A phenylalanine on a strand of the FimD/PapC C-terminal domain-containing protein from Enterobacterales marked the site addressed by this nanobody. Around it lay leucine and tyrosine side chains, a charged aspartate and lysine pair, and a loop bearing a methionine.

The target sequence was: MPDNAEAVQSTQYATLTEGAIGYRKFNVIEGQKILATITLADNSYPPFGASVTNKSNKEVGIVSDKGFVYLAGINPLESLDVLWGDDTRCHIQLPEKIDGTMANVMLLPCK

The starting nanobody was: EVQLVESGGGLVQAGGSLRLSCVASGITVGRSPLAWYRQPPGNERDWVATIFLDFISYADSVKGRFTVSRDNAKNTLYLQMNSLEPEDTATYYCWDYQNKIWGQGTLVTVSS

Numbering runs sequentially along each chain and follows no antibody scheme. All structures and binding outcomes here were computed, and none was measured.

In the starting model, the binder's P33 in CDR1 and F52 in CDR2 lay against the target's L35 and F68, with binder F55 beside target Y70. The binder's Y37, W47, T50, S57 and Y97 met the target loop around M102 and A103. In CDR3, Q98 and N99 hydrogen-bonded to the target's D65 and K66, respectively. Each candidate was made from the best design so far, the reference, and compared with it.

Q98R was evaluated for its effect on binding, and the prediction was strongly unfavorable. The glutamine had rested on the target's F68 while hydrogen-bonding to the D65 backbone. With arginine, the binder could not be placed reliably, so the longer, positive side chain may have suited this spot poorly.

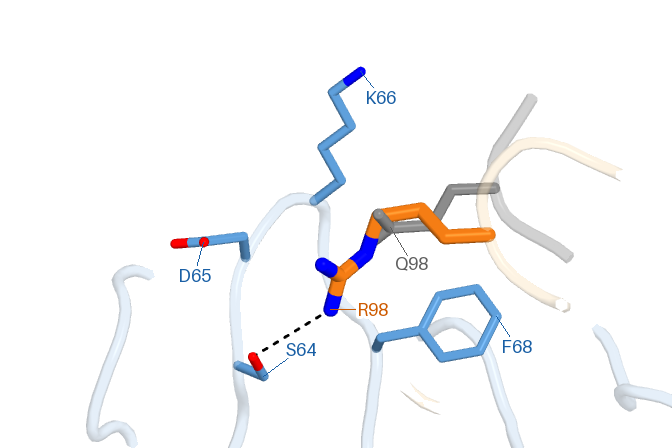
Q98R is shown with the old side chain in gray, the new one in orange, and target residues S64, D65, K66 and F68 in blue. These views use one predicted model apiece and draw its polar contacts as dashes; the description keeps to bonds found in a majority of the models.

When Q98F was modeled, the complex was greatly destabilized. A phenyl ring could in principle stack on the target's F68, but it cannot make glutamine's hydrogen bond. No dependable pose emerged to show whether polarity or shape mattered more.

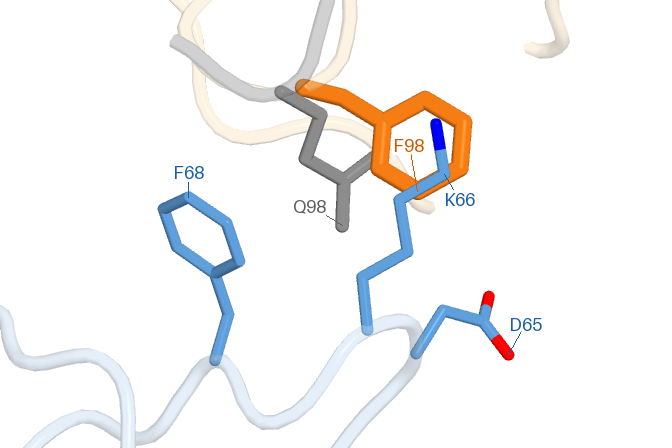
Q98F is laid onto the earlier pose beside target D65, K66 and F68.

Under S32I, predicted binding was better, and this candidate became the reference. Neither side chain at this CDR1 position touched the target consistently, so direct contacts did not explain the gain. The pose shifted, separating binder Y97 from target L35 and breaking the bond from binder Q98 to the target's D65 backbone. Isoleucine may have acted by changing how CDR1 sat.

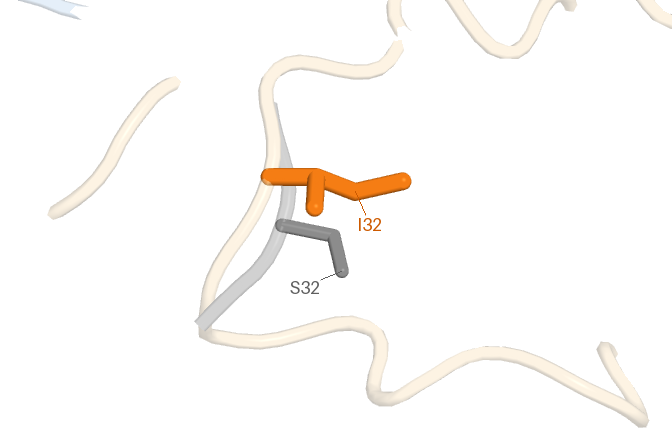
S32I is shown with no target residue near enough to draw.

With S57V, the modeled complex seemed far more loosely bound. The CDR2 serine had lain against the target's M102, and valine left no convincing pose. Although a hydrophobic group looks a natural partner for methionine, branching so near the backbone may have been hard to accommodate.

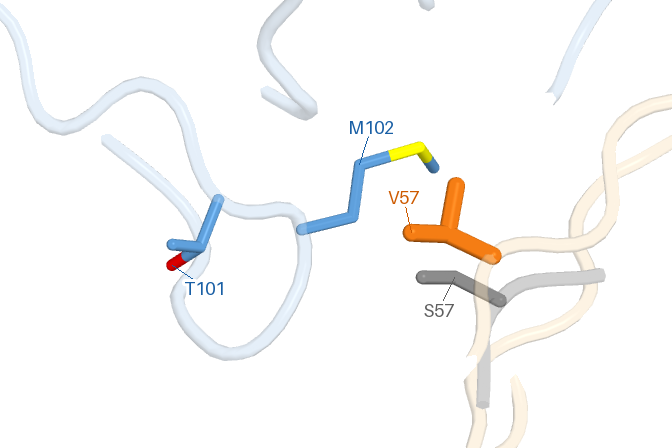
S57V is shown beside target T101 and M102.

The predicted effect of Y58R on binding, judged against the reference, was a large reduction. This CDR2 tyrosine had no persistent target contact, yet the arginine variant lacked a well-defined pose. The contacts offered no explanation, though the ring may have supported the binder's own structure.

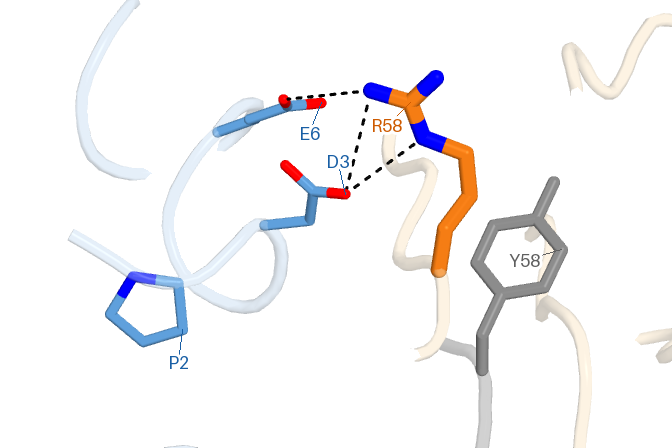
Y58R is shown with target P2, D3 and E6.

R31N/Y97I was evaluated as a pair, and the computed verdict was strongly unfavorable. In the reference, R31 of CDR1 formed a salt bridge with target D65, while Y97 of CDR3 touched the target's A103 and V105 and hydrogen-bonded to the M102 and A103 backbone. The charge and the ring were removed together and the placement became uncertain, so neither mutation could be blamed alone.

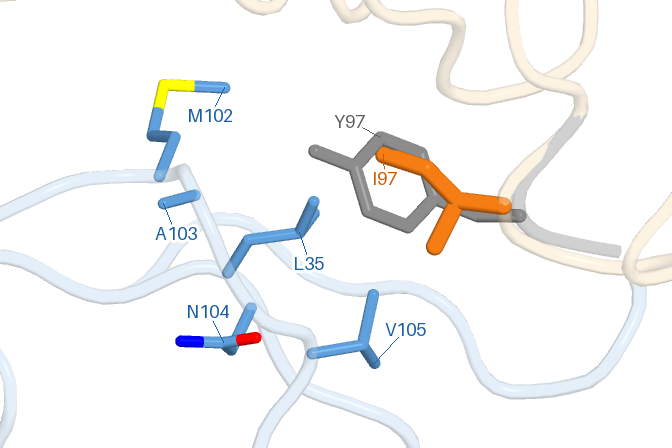
Y97I is laid onto the earlier pose among target L35, M102, A103 and V105.

When F55Y was modeled, the complex was essentially unaffected, and the reference kept phenylalanine. Either ring at this CDR2 position lay against the target's Y70 and M102. The added hydroxyl was apparently tolerated without contributing anything.

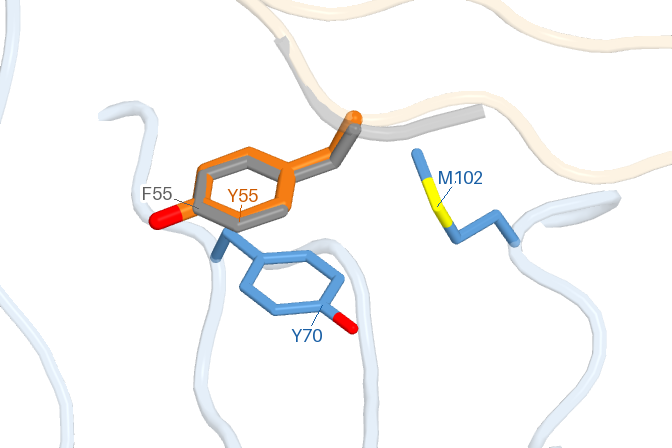
F55Y is shown beside target Y70 and M102.

Under F52Y/Q98E, predicted binding was much worse. The binder's F52 had fitted against the target's L35, S64, F68, V69 and Y70. Tyrosine kept L35 and Y70 and hydrogen-bonded to S64, but lost F68 and V69. The glutamate retained target F68 and also reached K66. A poorer seat for the ring was a plausible cause, but the new charge could not be excluded.

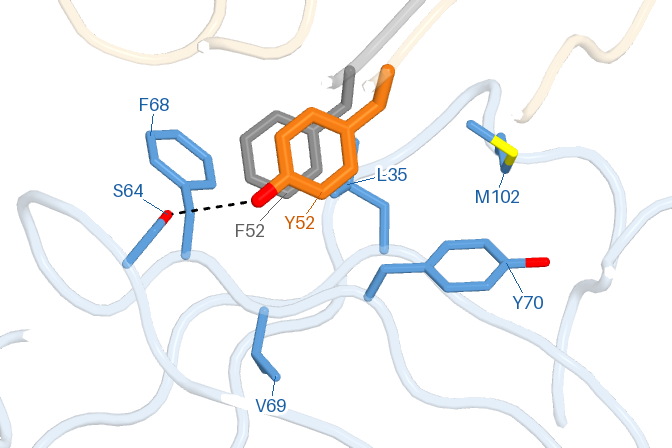
F52Y is shown among target L35, S64, F68, V69 and Y70.

With I51M/Y97F, the modeled complex seemed more tightly bound, and both mutations joined S32I in the reference. The CDR2 methionine grazed the target's M102, where isoleucine had made no lasting contact. The phenylalanine stayed against target A103 and V105 without tyrosine's hydrogen bonds, and binder Y37 also lost its bond to the A103 backbone. Meanwhile the binder's R31 and I32 settled against target D65 and F68, respectively. Those hydrogen bonds were apparently dispensable here, although the credit could not be divided between the mutations.

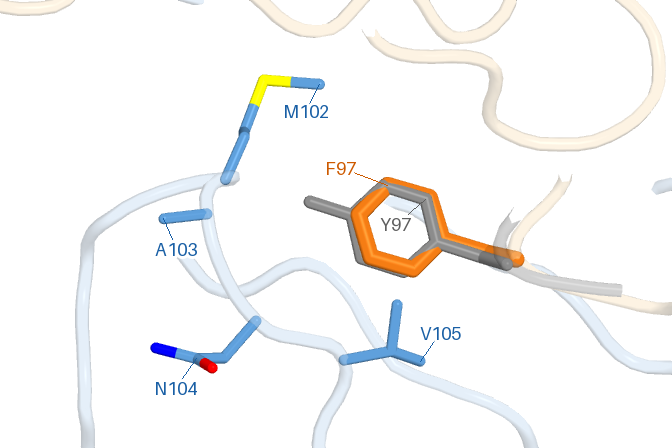
Y97F is shown beside target M102, A103, N104 and V105.

Judged against that reference, S57G brought an improvement in predicted binding and was carried forward. Serine had pressed against the target's M102, whereas glycine only brushed it. Since contact diminished, the benefit may have come from extra backbone freedom in CDR2.

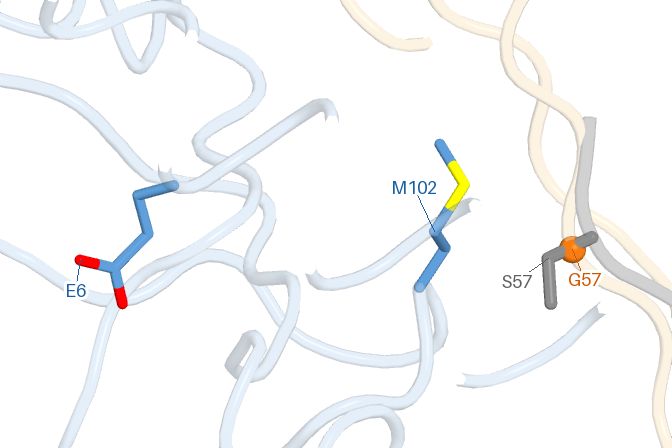
S57G is shown with target E6 and M102.

For F55L, the prediction for binding was unfavorable. Leucine reached the same target residues, Y70 and M102, as the binder's phenylalanine had. Given that tyrosine had been tolerated, a flat aromatic face probably covered this surface better than a branched aliphatic group.

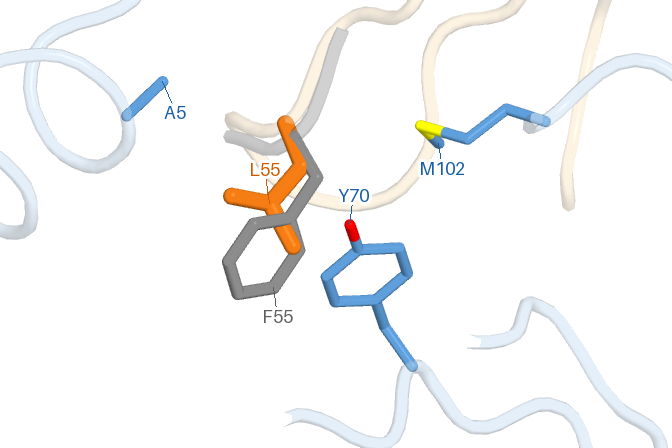
F55L is shown near target Y70 and M102, with the old binder laid onto the new pose.

When P33L/Q98P was modeled, the complex was severely destabilized. The binder's P33 had sat on target L35 and F68, and its Q98 now lay along target K66 and F68. The variant had no trustworthy pose. Removing a proline from CDR1 and adding one to CDR3 could have distorted either loop.

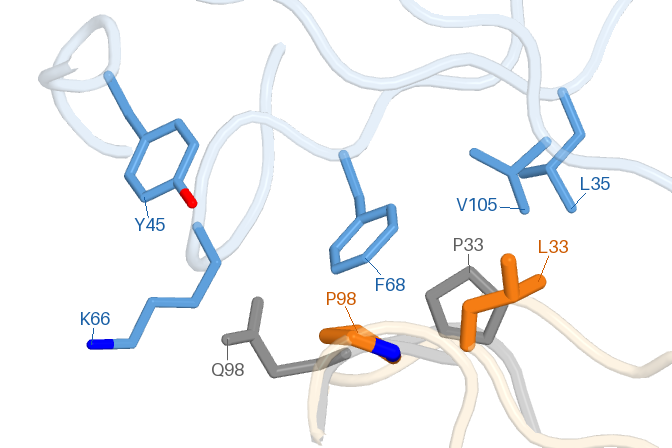
P33L/Q98P is laid onto the earlier pose near target L35, Y45, K66 and F68.

Under G57Q, predicted binding was about the same, so glycine stayed. Glutamine lay against the target's T101 and M102, hydrogen-bonding to T101 and to the M102 backbone, and binder F97 picked up contact with target A103. The cost of ordering a flexible polar side chain may have offset these gains. Size alone therefore seemed unlikely to explain the earlier valine result.

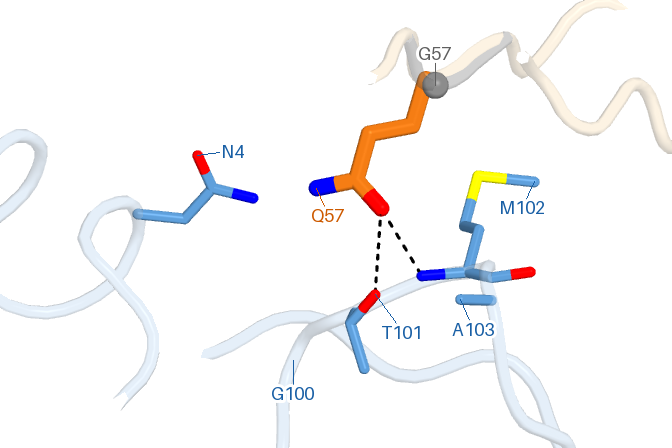
G57Q is shown near target T101, M102 and A103, with the old binder laid onto the new pose.

With T50G, the predicted complex seemed much looser. This CDR2 threonine had both leaned on the target's M102 and hydrogen-bonded to its backbone. Glycine has no side chain for either job, which may be why the binder no longer took up a clear position.

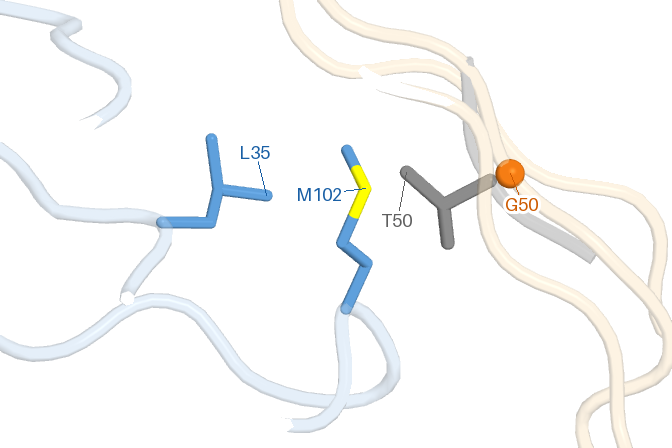
T50G is laid onto the earlier pose beside target L35 and M102.

The effect of P33V on computed binding was a large reduction. Valine kept the target's F68 but lost L35, and the binder's R31 and I32 lost their close packing against target D65 and F68. That spread to the neighbors suggested that proline's ring helped to shape CDR1.

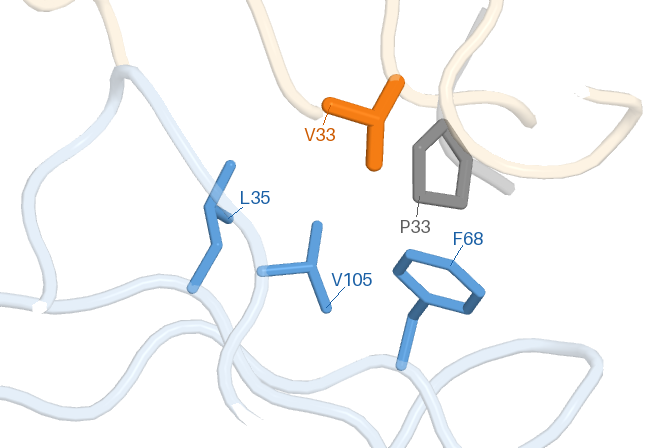
P33V is shown with target L35, F68 and V105.

P33M was assessed at the same position, and the prediction was strongly unfavorable. Proline's fit against the target's L35 and F68 gave way to an unresolved binding mode. A flexible hydrophobic chain was apparently no substitute for a compact ring that restrains the backbone.

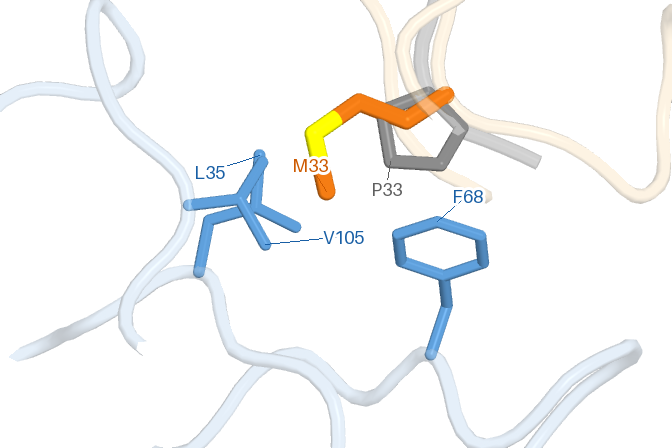
P33M is laid onto the earlier pose beside target L35, F68 and V105.

When Q98T was modeled, the complex was destabilized. Threonine touched the target's K66 and F68 just as glutamine had, so the contacts did not account for the loss. Glutamine's longer, unbranched chain may simply have lain more comfortably along them.

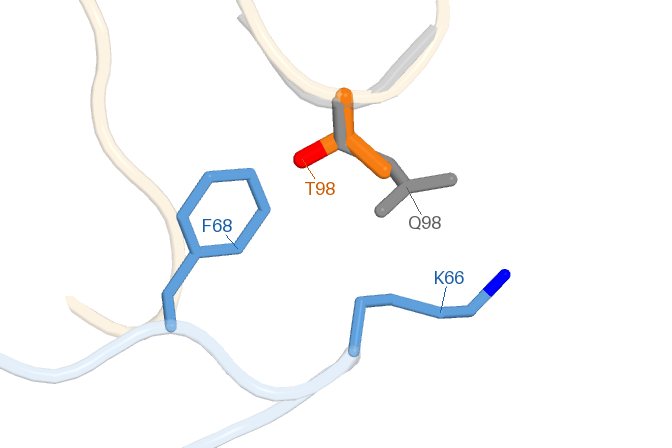
Q98T is shown beside target K66 and F68, with the old binder laid onto the new pose.

Under F52I/F55A, binding was predicted to be worse. Isoleucine kept the target's L35, S64 and F68 but lost V69 and Y70, while alanine kept target Y70 and exchanged M102 for M1. Elsewhere, the binder's R31 and Y37 gained hydrogen bonds to the target backbone at D65 and A103, and binder L53 met target F48. These additions apparently did not make up for losing both rings.

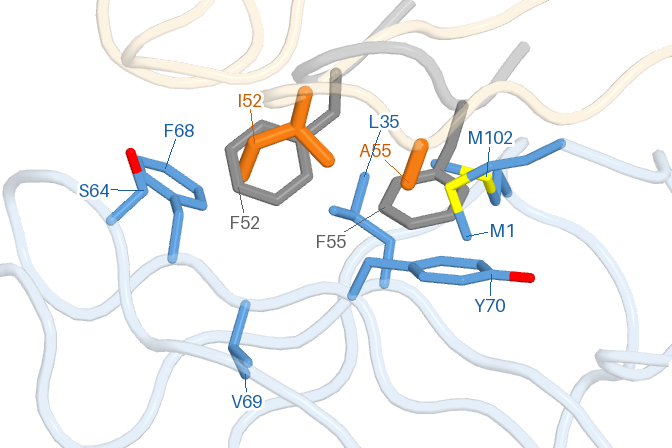
F52I/F55A is shown among target L35, S64, F68, V69, Y70 and M102.

With F52K, the modeled complex seemed far less tightly bound. The binder's phenylalanine had occupied the largely nonpolar patch formed by target L35, S64, F68, V69 and Y70, and the lysine variant found no reliable seat. Burying a charge there was probably costly.

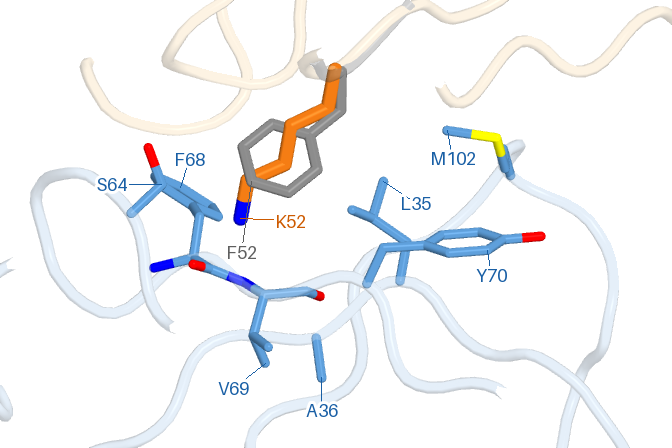
F52K is laid onto the earlier pose among target L35, S64, F68, V69 and Y70.

The best design overall carried S32I/I51M/S57G/Y97F. It was predicted to bind far better than the starting nanobody, and its interface was modeled with confidence.

Its sequence was: EVQLVESGGGLVQAGGSLRLSCVASGITVGRIPLAWYRQPPGNERDWVATMFLDFIGYADSVKGRFTVSRDNAKNTLYLQMNSLEPEDTATYYCWDFQNKIWGQGTLVTVSS

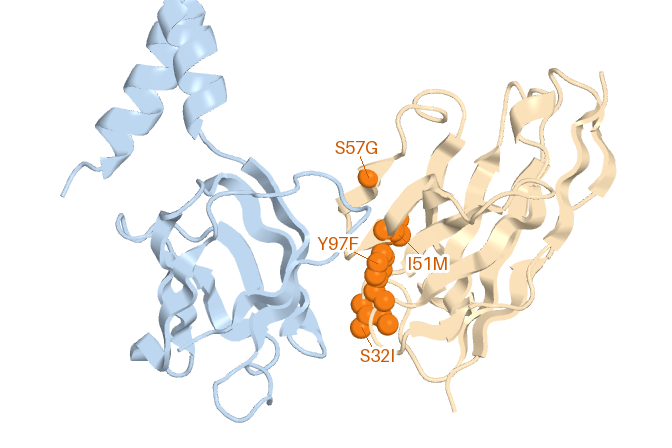
The whole final complex is shown with the target in pale blue, the binder in pale orange, and side chains that differ from the start as orange spheres.

The predictions favored a binder that covered the target's L35, F68 and Y70 with rings: proline at binder position 33, phenylalanine at 52, and phenylalanine or tyrosine at 55. The target loop carrying M102, A103 and V105 was held by the binder's W47, which was never varied, by T50 with its hydrogen bond, and by F97, favored together with M51. At the polar edge, binder R31 paired with target D65, and glutamine at 98 was the preferred partner for target K66 and F68. Isoleucine suited binder position 32, and glycine or glutamine suited 57.

The changes to avoid in the binder, by these predictions, were replacing P33 or Q98, stripping the side chain from T50, putting lysine at 52 or arginine at 58, giving up the aromatic rings at 52 and 55, and placing valine at 57. Extra hydrogen bonds did not reliably help, and the models appeared to favor well-fitted nonpolar contact from loops that kept a suitable shape.